Biochemist: The target is a DUF5648 domain-containing protein from Armillaria: MNELANGHWQPEGTAGIVFDHAALSTVPLYAFNHTASASIPKDWYYTTSVSNKATWDKNKNYVDRGVYACMFSNAACGSLPFYTLWDLVHQVHLFTADESECKSVTSVNGGYIEMDIAGYILLLP

The starting binder is a nanobody, numbered sequentially: DVQLVESGGGLVQPGGSLRLSCAASGDSISDDIVGWYRQAPGKQRELVATIFSGGSTSYADSVKGRFTISRDNAKNTVYLQMNSLRPEDTAVYYCNAFYFEGSLPRGRYWGQGTLVTVSS

Structural biologist: None of these binders has been made or tested; every structure and binding effect is a prediction.

Biochemist: How do F100K and L104M, both in CDR3, look for binding?

Structural biologist: Unremarkable, with predicted binding about unchanged, so the start remains our working design. K100 gives up phenylalanine's contact with target W86, keeps M115 and hydrogen-bonds to the E114 backbone. M104 still lies against target W56 and N59, trading Y62 for T55. Gains and losses may cancel.

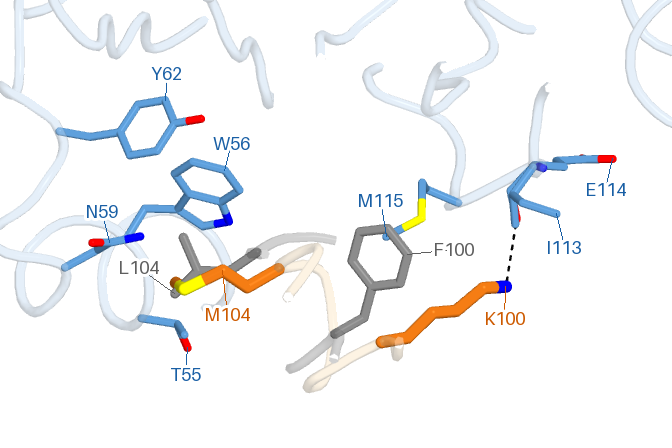
L104M and F100K near target W56, N59, E114 and M115, with old side chains gray, new ones orange and the target blue. Throughout, dashed lines are the polar contacts of just the one model drawn; the discussion ignores those that don't recur across predictions.

Biochemist: Would swapping the working design for the F52P, L104A mutant improve our hit?

Structural biologist: No, it's a predicted setback. In CDR2, proline loses phenylalanine's contact with target I113. A104 reaches only target W56, and the binder's neighboring P105 leaves target W56 and H93. Either mutation could be costly, since both remove hydrophobic surface.

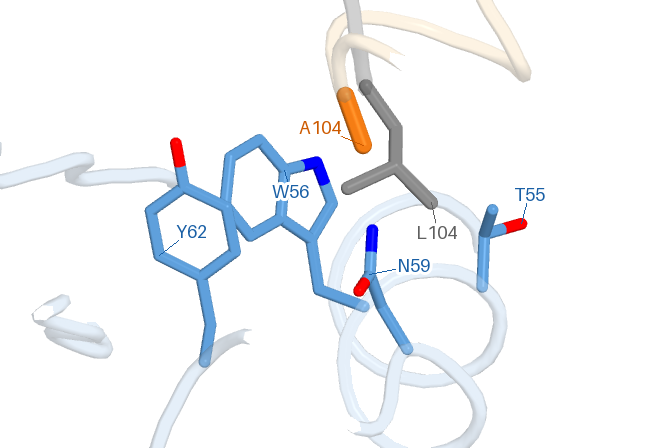
L104A beside target T55, W56, N59 and Y62.

Biochemist: How's binding affected by I33M, F100L and L104F?

Structural biologist: Very negatively, in the prediction. M33 in CDR1 settles against target I113, and F104 keeps leucine's partners. However, L100 loses target W86, and the binder's R108 loses its bond to target Y62. The F100K mutant lost W86 harmlessly, so these contacts don't fully explain the drop.

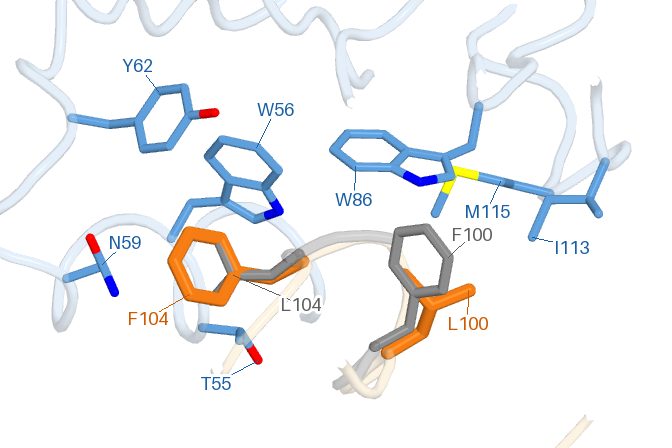
L104F and F100L near target W56, Y62, W86 and M115.

Biochemist: Does the S103G, L104P mutant bind more tightly than the working design?

Structural biologist: No, it's predicted to bind much less tightly. In CDR3, S103 rested against target Y45 and M115 and hydrogen-bonded to H93 and D116; glycine loses all that. P104 retains leucine's contacts, though a flexible glycine beside a rigid proline may reshape the loop.

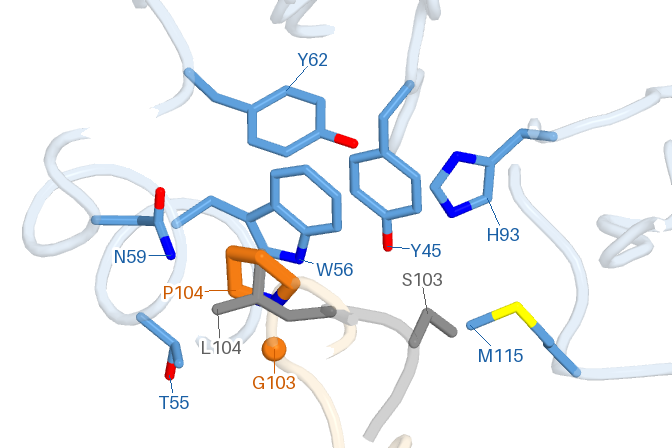
L104P and S103G near target Y45, W56, H93 and M115.

Biochemist: Could F98M, F100I and L104G give the binder a tighter hold?

Structural biologist: No, the modelled hold is looser. M98 loses target L88, I100 loses W86, and G104 only grazes W56 and H93. CDR3 gains hydrogen bonds elsewhere, but they apparently can't replace the hydrophobic packing.

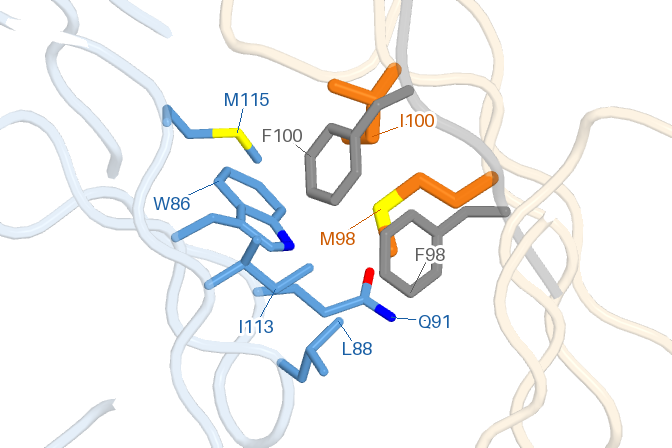
F98M and F100I near target W86, L88 and M115.

Biochemist: How do F100R, S103I and R108D look?

Structural biologist: Very poor; predicted binding deteriorates so far that no reliable arrangement emerges. These CDR3 mutations remove a ring from target W86 and M115, a hydroxyl from D116 and an arginine from I40 and Y62. I can't apportion the blame.

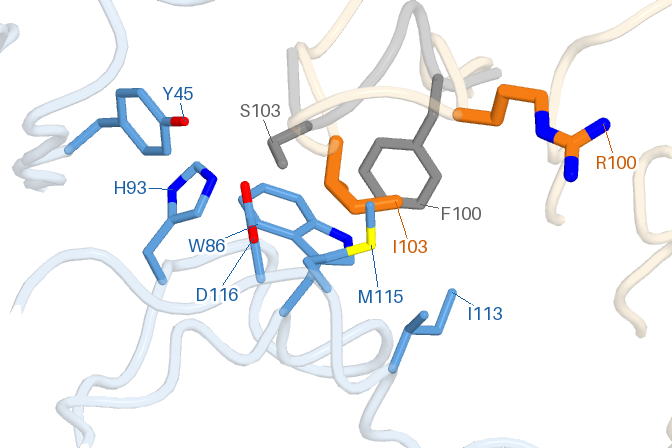
S103I and F100R near target Y45, W86, M115 and D116.

Biochemist: Would switching to F98Y be an improvement?

Structural biologist: Yes, a predicted improvement, and it becomes the working design. This CDR3 ring stays against target W86, exchanges L88 for Q91 and now hydrogen-bonds to W86. Tyrosine probably suits the site by adding a polar tip while keeping aromatic packing. The binder's R108 also moves its bond from target Y62 to the Q91 backbone.

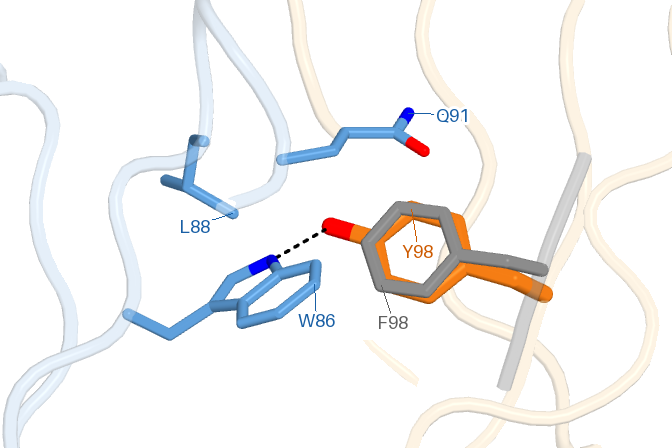
F98Y beside target W86, L88 and Q91.

Biochemist: What do N96D and E101D do to binding?

Structural biologist: They're predicted to harm it badly, leaving no trustworthy placement. In CDR3, N96 hydrogen-bonded to target Q91, and E101 lay against T55. Aspartate lacks asparagine's donor group and is shorter than glutamate; either difference might matter.

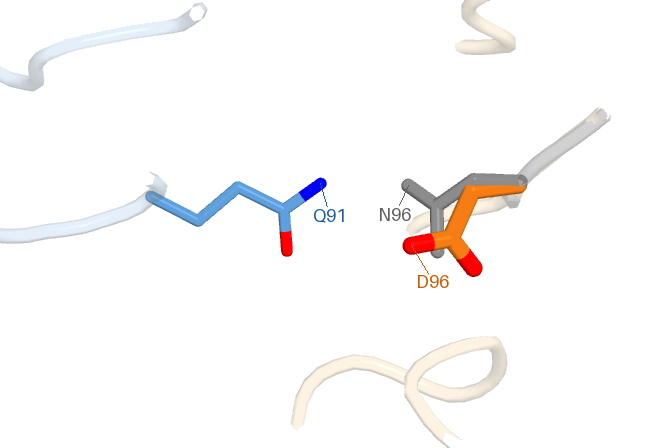
N96D near target Q91, with the mutant laid onto the earlier design's pose.

Biochemist: Does the S103I, P105L, R106S mutant bind more tightly?

Structural biologist: No, far less tightly by prediction, and its position is uncertain. The binder's R106 only brushed target N59, but P105 nestled against W56, W86 and H93. Losing that proline, or crowding position 103 with isoleucine, plausibly disrupts CDR3.

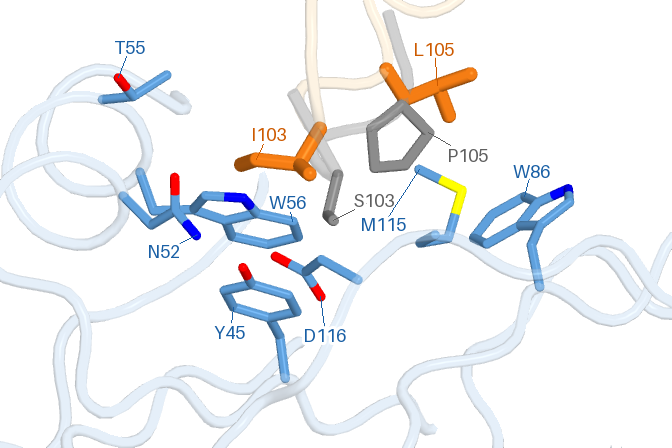
S103I and P105L near target Y45, W56, W86 and D116.

Biochemist: Could Y59W and Y98K tighten the hold?

Structural biologist: No, the computed hold is much looser. In CDR2, W59 loses the backbone hydrogen bond Y59 made to target N109. K98 still touches target W86 and Q91, but without tyrosine's ring or hydrogen bond, and the binder's N96 also loses its bond to Q91.

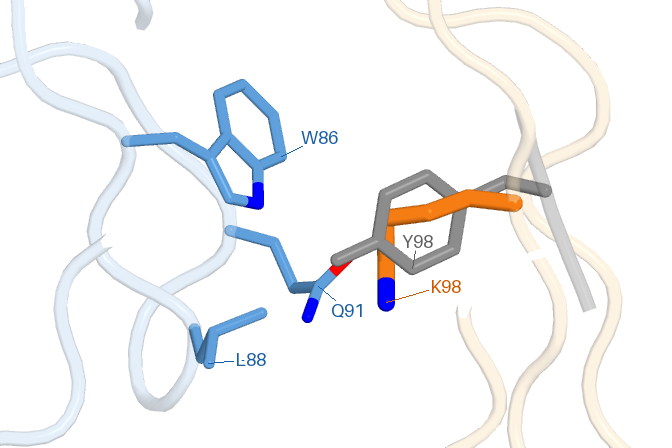
Y98K beside target W86, L88 and Q91.

Biochemist: How do S58R and S103D look together?

Structural biologist: Promising: predicted binding improves, and both enter the working design. In CDR2, S58 hardly reached target N109, whereas arginine lies against V108 and hydrogen-bonds to the backbones of T106, S107, G110 and Y112. D103 keeps serine's packing and its bond to target H93, while bonding to Y45 and the D116 backbone. The aspartates' like charges sit close, but the new bonds may compensate.

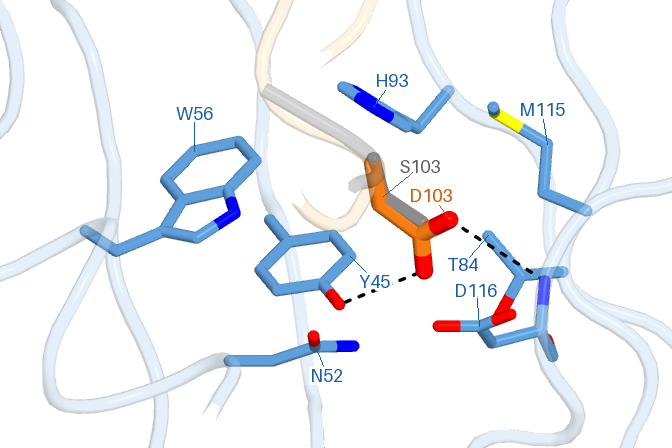
S103D among target Y45, H93, M115 and D116.

Biochemist: Would adopting S53D improve our hit?

Structural biologist: No, it's predicted to be a lateral change, so we keep serine. Neither residue makes lasting contact with the target from this CDR2 position.

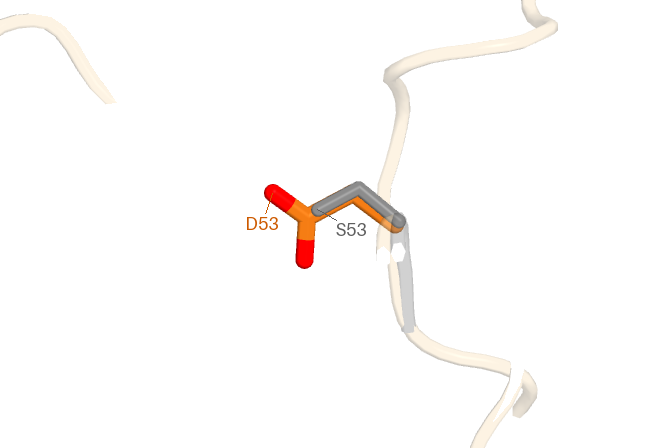
S53D, with no target residue close enough to draw.

Biochemist: How's binding affected by R58S, E101A and D103G?

Structural biologist: Very negatively, as modelled. S58 forfeits arginine's backbone bonds, A101 scarcely meets target T55, and G103 retains only its backbone bond to H93. With CDR2 and CDR3 losing contacts together, no single cause stands out.

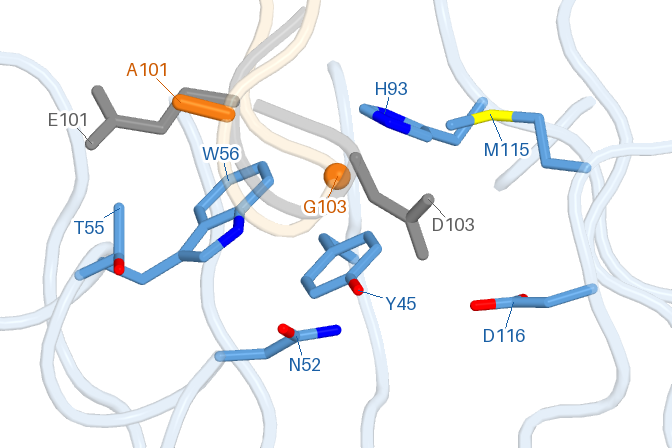
D103G and E101A near target Y45, T55, H93 and D116.

Biochemist: Does R106L bind more tightly than the working design?

Structural biologist: No, about as tightly in the prediction, so it isn't adopted. Both side chains merely skim target N59, suggesting that this CDR3 position contributes little directly.

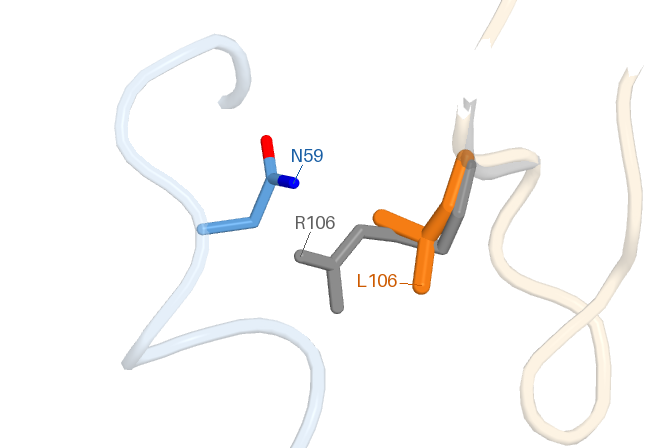
R106L beside target N59.

Biochemist: Could F100I and R108I strengthen the grip?

Structural biologist: No, the predicted grip is much weaker. I100 loses target W86. I108 trades a bond to the target's Q91 backbone for packing against W56, Y62 and W86. The binder shifts, and its R58 loses target T106, S107 and V108, so the new hydrophobic contacts may come at the expense of the overall fit.

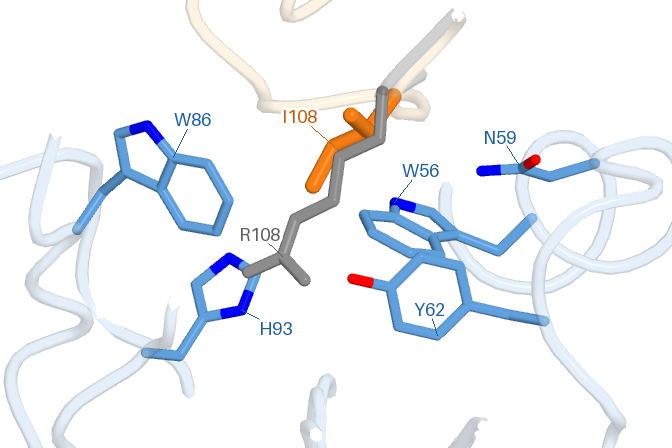
R108I near target W56, Y62 and W86, with the old binder laid onto the new pose.

Biochemist: How does R58N look?

Structural biologist: Unremarkable: predicted binding holds steady, and arginine stays. Asparagine replaces arginine's network with packing and a backbone bond at target N109, while the binder's framework K64 loses its bond to N109. The long arginine therefore seems replaceable.

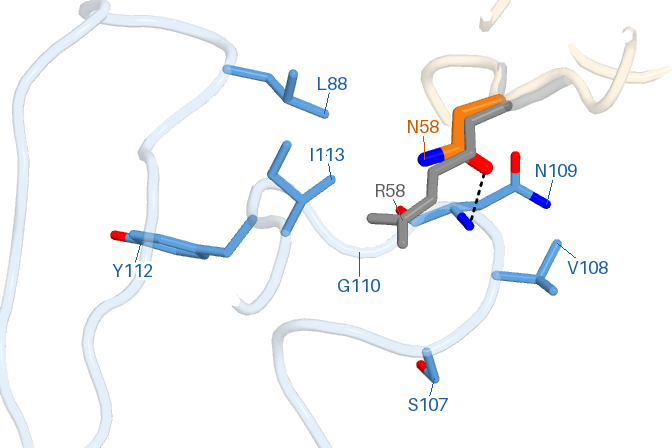
R58N near target S107, V108, N109, G110 and Y112.

Biochemist: Would the S53D, G102N, R106L mutant improve on the working design?

Structural biologist: Yes, it's a predicted improvement, and all are kept. In CDR3, G102 only grazed target N52; asparagine packs against N52 and T55, hydrogen-bonds to T55 and bonds through its backbone to W56. D53 and L106 gain no contacts and were each neutral alone, so G102N is the likeliest cause.

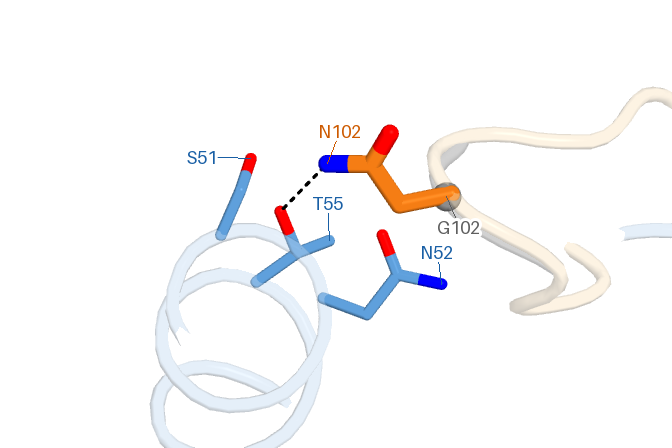
G102N beside target S51, N52 and T55.

Biochemist: Which design is best overall?

Structural biologist: That one, carrying S53D, S58R, F98Y, G102N, S103D and R106L. It's predicted to bind far better than the start, with a confidently modelled interface: DVQLVESGGGLVQPGGSLRLSCAASGDSISDDIVGWYRQAPGKQRELVATIFDGGSTRYADSVKGRFTISRDNAKNTVYLQMNSLRPEDTAVYYCNAYYFENDLPLGRYWGQGTLVTVSS

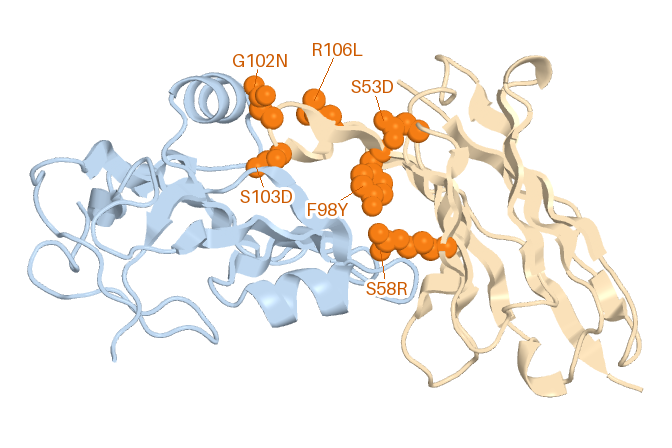
The final complex, with the target pale blue, the binder pale orange and side chains that differ from the start as orange spheres.

Biochemist: What does this target want from a binder?

Structural biologist: The predictions favor a CDR3 that combines hydrophobic packing with well-placed hydrogen bonds. The clearest preference is for tyrosine at 98, against target W86 and Q91. Asparagine at 102 appears to suit the target helix at N52 and T55, and aspartate at 103 fits by Y45 and H93. L104 and P105 cover target W56, while F100 covers W86 and M115, although lysine at 100 with methionine at 104 is tolerated.

Outside CDR3, the models support arginine or asparagine at 58 for the target's backbone around N109, with F52 against I113 and framework Y37 and L47 against L88 and V89. Positions 53 and 106 seem permissive.

The predictions argue against glycine or isoleucine at 103, shrinking 104, removing the ring at 98, or replacing N96, E101, P105 or R108. Those warnings all come from combined mutations, so each is provisional.